Client: The target is a bacterial restriction endonuclease subunit S: MSRAKTLNDVCELIVDCEHKTAPTQSTGYPSIRTPNIGRGQLILDNVNRVSEETYQAWTKRAIPQADDLILAREAPMGNVAIIPKNLKICLGQRTVLIRPNKRKVNPGYLCYLLLGDEVQGKILGISNGATVHHLNMKDIRNLELPELSSLSTQSKIADILSNYDRLIENNIRRIQILEEMARSLYNEWFVKFRFPGHEQTRLVISELGLIPERWKVEKLEN

The starting design is a 65-residue minibinder: MSLMELFLEVLMEIRKGATPKDIKEMVKDLSPEDKAEMRELLEGMASVSEGSKEFKAHIKKVFDG

A model of the two together, with the target as the first chain:
């Protein structure tokens, strides 16, 4: 067990979507397509909806549940979102359901990990040189993960990144870091920590939260 | 101060551009067990961060010299 763990090693299941277009209607259950997969969160604005009958047919392989992740196989390739509590959804084309094994990895932490530079770099490397950027199921299952911290550490980090507002209320000394992270939520939809100088983009504090340094210069010129 | 509070303070200073020497000073009085936990917390955070590779290198300079 000295080799790097793969996504398949830490998940209970990784299930492809149905490979046909679901009949849609104005009301009903969300059918998650790739535009509905943000960076950490689902985007349900104008989401396609399906009947109960279609929902049952499209969930035969697995019923998506809270703490499952949904990965976009293309356009935008590599985006990942976590399924929140109390939401019944089915998968549209070009999406993949990922169920973390909670004994091996924290679901929130895994979501952040898959969106991190290391994994996203591996995803980009898979598509390099292709005219159509697409992740096949073998590539998804074999995604190498960075070395995992203990479950306890994963939980602490996931709590910091996902429960920001409650942590502010309960910890005065944590306020400075959490305020900087909260301001970035407005601009990025998901709190991230950026090591200074990476890719020559820097975040600065502004009225709108943490913003790229070049945005601050453009705003002042206006 | 608790170890988690120090961890968050270390993250703040890293974001501000603190050097490995600066961070080494912040953690110098921790027990060996607490230093190991601090390193694990920092490495776990680096794995989910932008600039992960550079961050992990920074952590090595702090703890491995």
């Amino acid at each position: 067990m000295s080799r790097a763990k793969t996504l398949n090693d830490v998940c209970e299941l990784i299930v492809d979507c149905e490979h046909k277009t679901a009949p849609t209607q104005s009301t009903g259950y969300p059918s998650i397509r790739t535009p509905n997969i943000g960076r950490g969160q689902l985007i349900l604005d104008n989401v396609n909806r399906v009947s109960e009958e279609t929902y049952q047919a499209w969930t035969k392989r697995a019923i998506p549940q809270a703490d499952d992740l949904i990965l976009a196989r293309e356009a935008p390739m590599g985006n990942v979102a976590i399924i929140p509590k109390n939401l019944k959804i089915c998968l549209g084309q070009r999406t993949v359901l990922i169920r973390p094994n909670k004994r091996k990895v924290n679901p929130g932490y895994l979501c952040y990990l898959l969106l991190g530079d290391e994994v996203q770099g591996k995803i980009l490397g898979i598509s390099n040189g292709a005219t159509v950027h697409h992740l096949n199921m073998k590539d998804i299952r074999n995604l190498e993960l960075p070395e995992l911290s203990s479950l306890s550490t994963q939980s602490k980090i996931a709590d910091i990144l996902s429960n920001y507002d409650r942590l502010i209320e309960n910890n005065i000394r944590r306020i400075q870091i959490l305020e900087e992270m909260a301001r970035s939520l407005y601009n990025e939809w998901f709190v991230k920590f950026r090591f200074p100088g990476h890719e020559q983009t820097r975040l600065v504090i502004s009225e709108l939260g943490l913003i790229p340094e070049r945005w601050k210069v453009e705003k002042l010129e206006n | 101060m608790s170890l988690m509070e120090l961890f968050l303070e270390v993250l703040m200073e890293i974001r501000k551009g603190a050097t490995p020497k600066d961070i080494k000073e912040m953690v110098k009085d921790l027990s060996p067990e607490d230093k190991a936990e601090m390193r694990e917390l920092l490495e776990g955070m680096a794995s989910v961060s932008e600039g992960s590779k550079e961050f992990k290198a920074h952590i090595k300079k702090v703890f491995d010299g």

How does it sit?

Consultant: All structures and outcomes here are computed predictions, untested by experiment. The binder's first and third helices lie against a largely hydrophobic target surface that includes Tyr109, Ile157 and Ile160. The following loop and fourth helix reach the target's acidic Asp117 and Glu118, and several binder residues meet its Phe193 and Phe195.

Client: The first step changes binder Leu8 to Thr, in the first helix. The leucine rests against target Ile160 and Arg174.

Consultant: It ranks about the same, so the starting design remains the parent, the best design so far. The shorter threonine only grazes target Ile160 and Tyr164, suggesting that leucine's packing is dispensable.

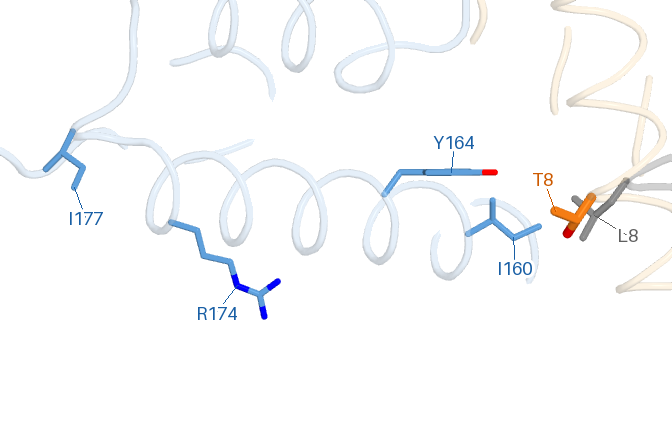
Leu8 to Thr, with the old side chain gray, the new one orange, and target residues including Ile160, Tyr164 and Arg174 blue. Only one of the repeated predictions is pictured each time, with dashes for its possible hydrogen bonds; the description keeps to bonds found in a majority of the models.

Client: What about Met12 to Leu with Glu50 to Gln? Met12, in the first helix, touches target Gln176, Ile177 and Glu180. Glu50, in the loop, touches target Lys192, forms a salt bridge with Arg194, and makes backbone hydrogen bonds with Phe193 and Phe195.

Consultant: The pair is predicted to be harmless, without a gain, and is not kept. Leu12 finds no lasting partner and Gln50 lies against target Asp117, so the old contacts seem to matter little.

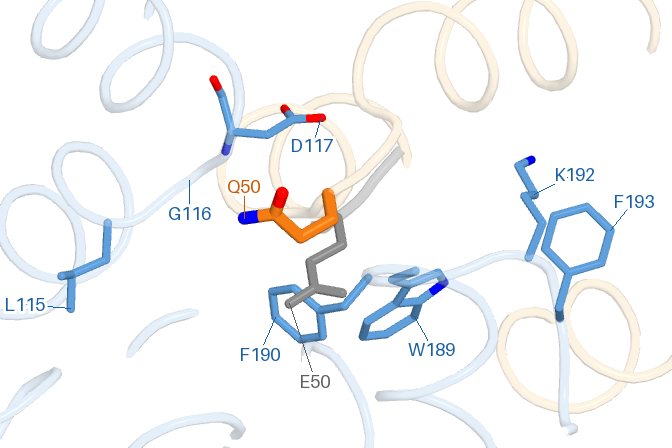
Glu50 to Gln, with target Asp117, Lys192 and Phe193.

Client: And Glu50 to Asp alone, shortening the partner of target Arg194?

Consultant: The ranking hardly moves, and the parent stays. Asp50 forms a salt bridge with target Lys192 but approaches the acidic Asp117 and Glu199, so attraction and repulsion may cancel.

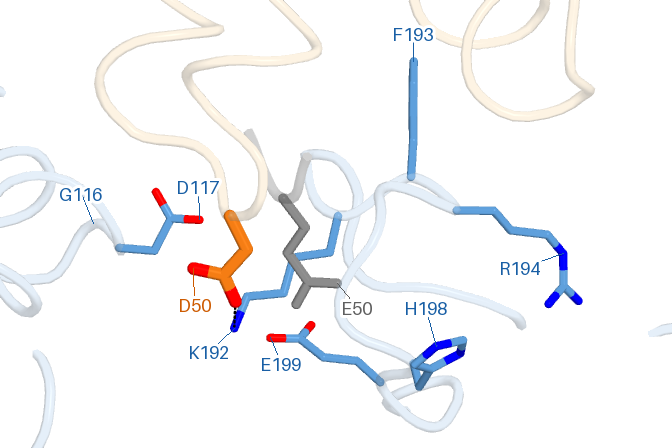
Glu50 to Asp, with target Asp117, Lys192 and Glu199.

Client: In the third helix, Ser47 brushes target Tyr109, Leu113, Pro146 and Glu147. What does Ser47 to Val do?

Consultant: It is computed to be neutral and is dropped. Valine settles against target Leu113 and Pro146, but that added hydrophobic contact brings no evident benefit.

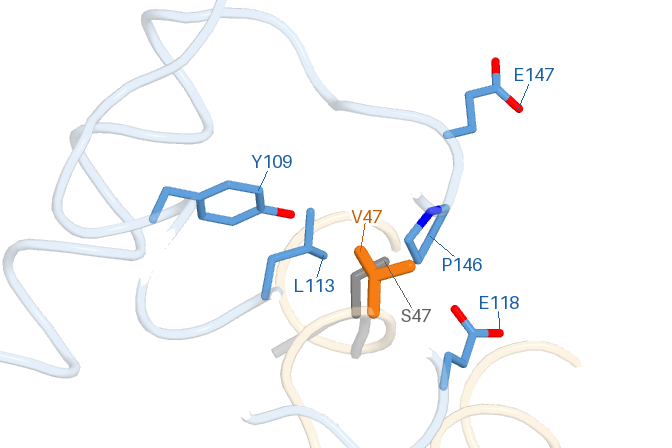
Ser47 to Val, with target Leu113 and Pro146.

Client: How about Glu9 to Gln, where the first helix has a salt bridge to target Arg173?

Consultant: Predicted binding is essentially unchanged, and the parent stands. Gln9 and binder Met12 both touch target Met181; the salt bridge may be unimportant, or these contacts may compensate.

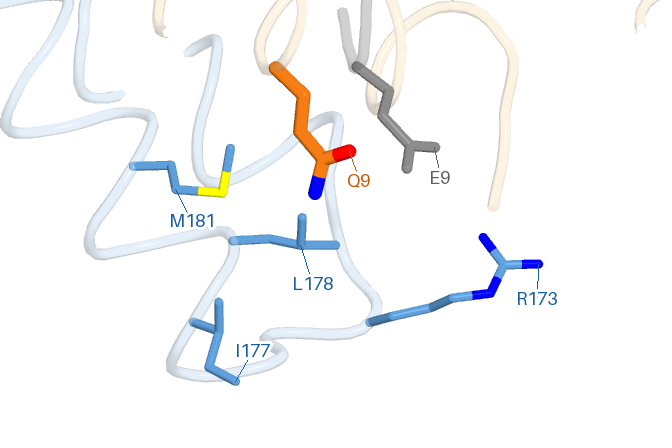
Glu9 to Gln, with target Arg173 and Met181.

Client: Next come Arg15 to Tyr and Glu37 to Trp. Arg15, in the first helix, leans on target Phe193, while Glu37, in the third, pairs with target Lys156.

Consultant: Together they are predicted to impair binding and are discarded. The binder cannot be placed reliably. Trading a salt bridge for a bulky ring could be costly, but neither replacement can be blamed individually.

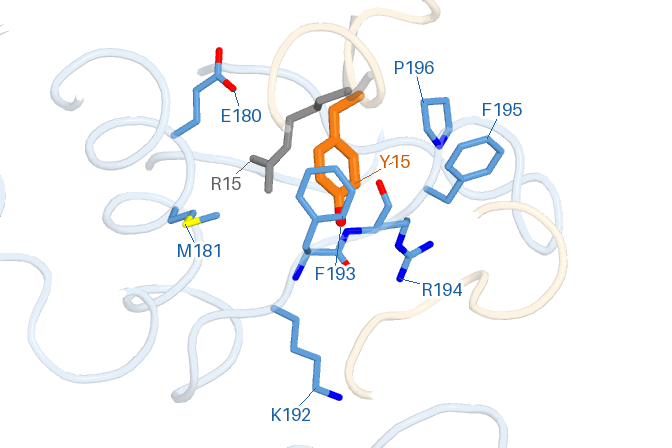
Arg15 to Tyr, overlaid on the parent's pose, with target Phe193 and Phe195.

Client: Gly44, in the third helix, hydrogen bonds through its backbone to target Tyr109. What happens with Gly44 to Ala?

Consultant: That is a predicted gain, and it becomes the parent. Alanine keeps the bond and adds packing against Tyr109. Binder Phe7 reaches target Ile157 and binder Met45 reaches Leu161, while binder Met12 leaves Ile177. The methyl probably fills a small gap, and alanine also favors a helix more than glycine does.

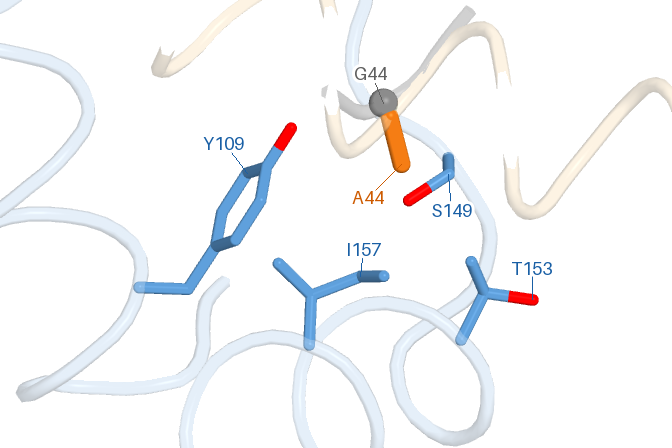
Gly44 to Ala, with target Tyr109, Thr153 and Ile157.

Client: So Phe7, in the first helix, now covers target Ile157 and Ile160. What of Phe7 to Leu?

Consultant: It ranks worse, so Phe7 stays. Leucine scarcely reaches either isoleucine, although binder Met45 picks up target Phe193. A smaller hydrophobic side chain apparently cannot stand in for the ring.

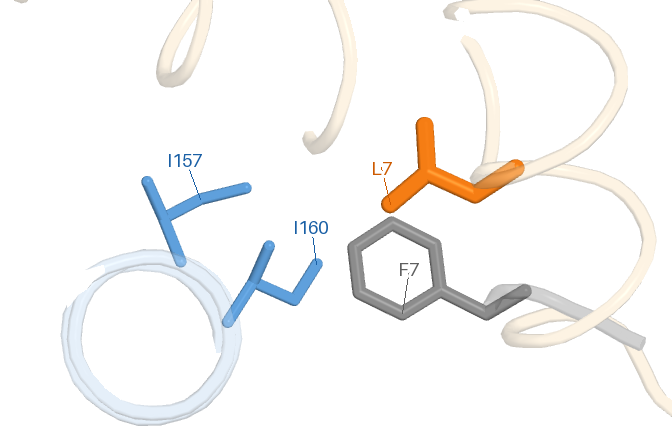
Phe7 to Leu, with target Ile157 and Ile160.

Client: And Met45 to Tyr, in the third helix? The methionine contacts target Ile157 and Leu161.

Consultant: This is predicted to improve binding and is carried forward. The binder shifts, Tyr45 rests on target Ile157, and binder Met4 gains target Ile160. The benefit may come from that reseating, since tyrosine adds no partner of its own.

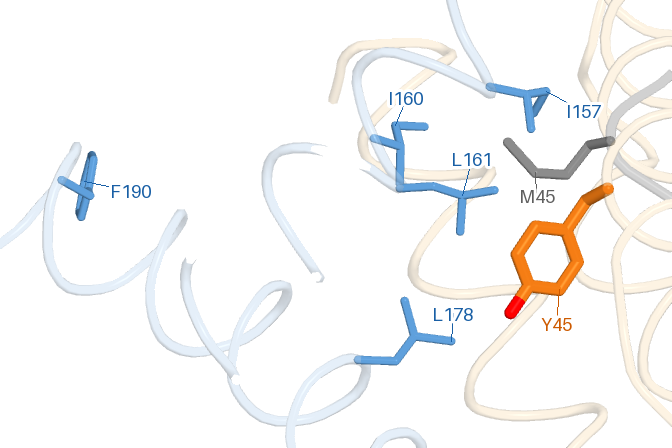
Met45 to Tyr, with target Ile157, Ile160 and Leu161.

Client: What about Glu37 to Gly with Glu50 to Arg? In this parent, Glu37 still pairs with target Lys156, and Glu50 lies against target Asp117.

Consultant: The combination is computed to be unfavorable and is set aside. The pose moves, Gly37 loses the salt bridge, and Arg50 stays on Asp117 but nears the target's positive Arg39. Lost attraction, new repulsion or a more flexible helix could each contribute.

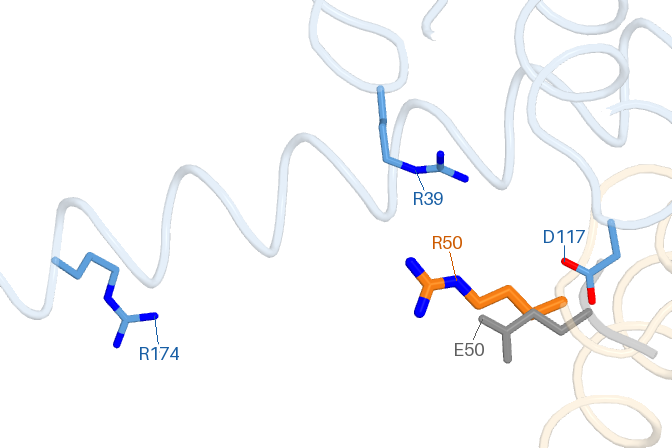
Glu50 to Arg, with target Arg39 and Asp117.

Client: Suppose Glu50 to Arg, beside target Asp117, comes instead with Ala44 to Val, against target Tyr109?

Consultant: The predicted loss is large, and the parent is retained. No dependable pose emerges. Branched valine may crowd the space that alanine fits, though this step does not separate its effect from arginine's.

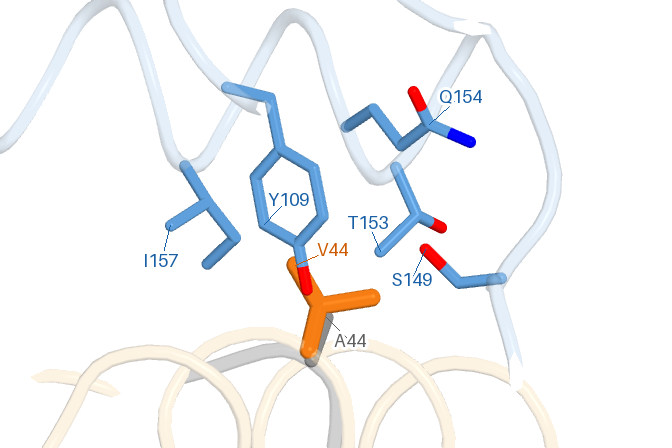
Ala44 to Val, overlaid on the parent's pose, with target Tyr109, Thr153 and Ile157.

Client: Glu40, in the third helix, touches target Ser149 and hydrogen bonds to Thr153 and to both the side chain and backbone of Ser150. How does Glu40 to Thr fare?

Consultant: It ranks far worse and is rejected. Threonine merely skims Thr153, the binder moves, and contacts with target Pro146 and Asp117 are lost. Threonine is probably too short to reproduce glutamate's hydrogen bonds.

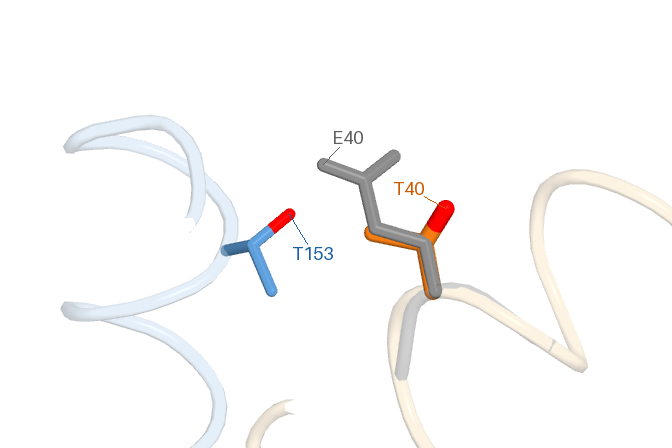
Glu40 to Thr, with the parent overlaid on the new pose beside target Thr153.

Client: What does Ala44 to Asn do by itself, at the contact with target Tyr109?

Consultant: It is predicted to be very harmful, so Ala44 remains. There is no trustworthy pose to inspect, but a larger, polar side chain plausibly does not fit, which would agree with the valine result.

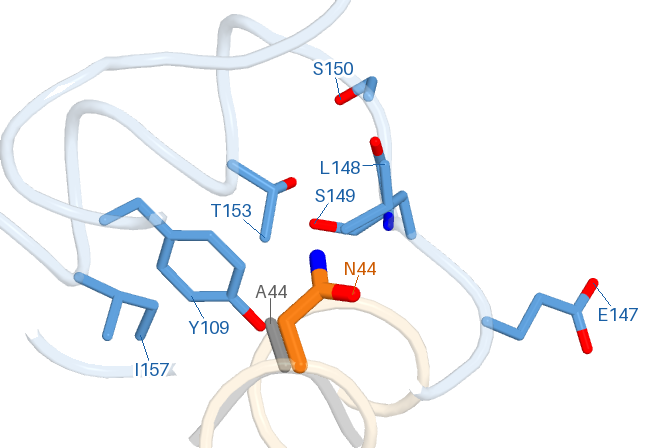
Ala44 to Asn, overlaid on the parent's pose, with target Tyr109, Ser149 and Thr153.

Client: And Glu50 to Gly, removing the side chain that rests on target Asp117?

Consultant: It ranks level with the parent and is not adopted. Glycine hardly meets Asp117, while binder Ser52 gains packing against target Glu118. The glutamate side chain again looks dispensable.

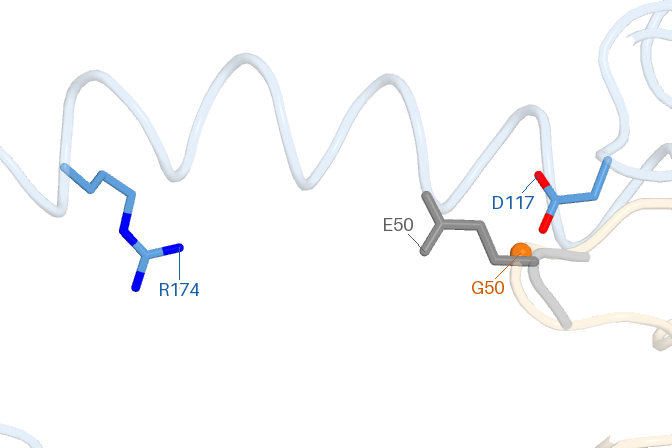
Glu50 to Gly, with target Asp117 and Arg174.

Client: How about Glu50 to Gln with Gly51 to Asn? Both loop residues contact target Asp117, Gly51 through a backbone hydrogen bond.

Consultant: The pair is predicted to be helpful and gives the new parent. In a shifted pose, Gln50 hydrogen bonds to the backbone of target Leu115, and Asn51 keeps the bond to Asp117. Binder Ser52 trades its hydrogen bond with target Glu118 for bonds with Asp117. A neutral, polar loop may suit this acidic patch, but Gln50 brought no gain in its earlier pairing, and neither replacement can take sole credit.

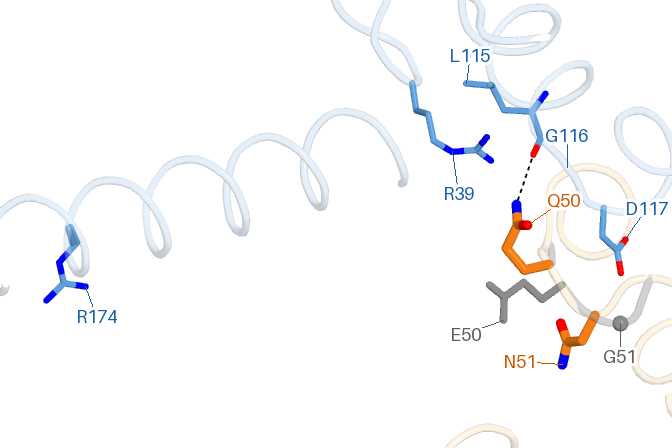
Glu50 to Gln and Gly51 to Asn, with target Leu115, Gly116 and Asp117.

Client: What happens with Phe7 to His, at the ring covering target Ile157 and Ile160?

Consultant: A large predicted loss follows, and Phe7 is kept. The pose shifts and histidine makes only glancing contact with the isoleucines, although binder Tyr45 regains Ile157. Its smaller, more polar ring probably matches this hydrophobic patch poorly.

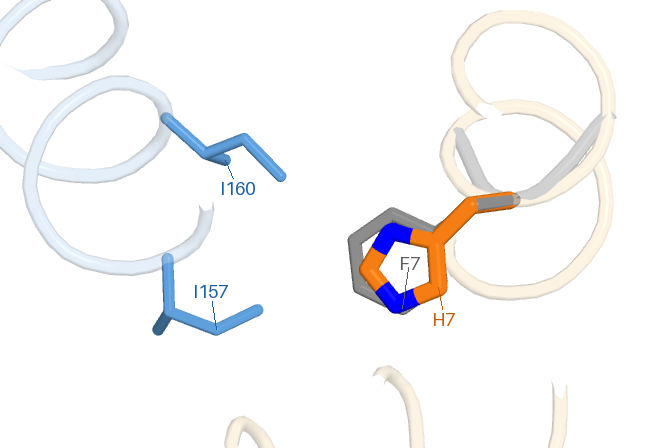
Phe7 to His, with the parent overlaid on the new pose beside target Ile157 and Ile160.

Client: Which design is best overall?

Consultant: The one carrying Gly44 to Ala, Met45 to Tyr, Glu50 to Gln and Gly51 to Asn: MSLMELFLEVLMEIRKGATPKDIKEMVKDLSPEDKAEMRELLEAYASVSQNSKEFKAHIKKVFDG

It ranks far better than the start, and its interface is predicted with confidence.

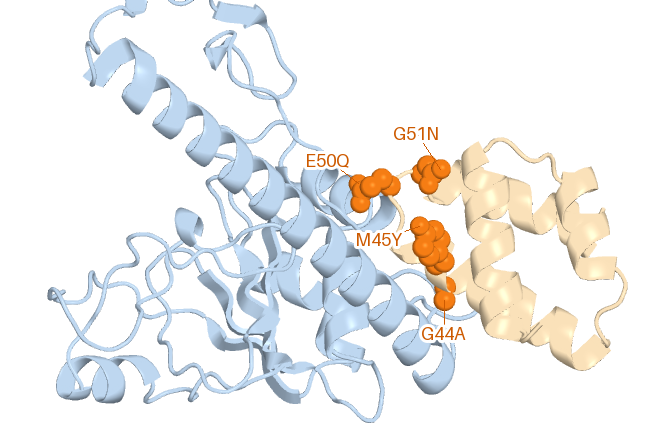
The whole final complex, with the target pale blue, the binder pale orange, and side chains that differ from the start as orange spheres.

Client: What does this target want from a binder?

Consultant: The predictions favor hydrophobic cover for the target's Ile157 and Ile160, with phenylalanine at binder position 7 rather than leucine or histidine. They favor a small alanine at 44 against target Tyr109, and a long hydrogen bond acceptor, Glu40, reaching target Ser150 and Thr153. Tyrosine is preferred at 45, though it has no steady contact in the best design, and the neutral, polar pair Gln50 and Asn51 is preferred beside target Asp117.

Binder Val48 also sits among target Tyr109, Tyr112, Leu113 and Leu161, while binder Glu37 and Lys56 form salt bridges with target Lys156 and Glu118, although no step isolates their contributions. The predictions argue against shrinking the ring at 7, shortening the side chain at 40, or going larger than alanine at 44.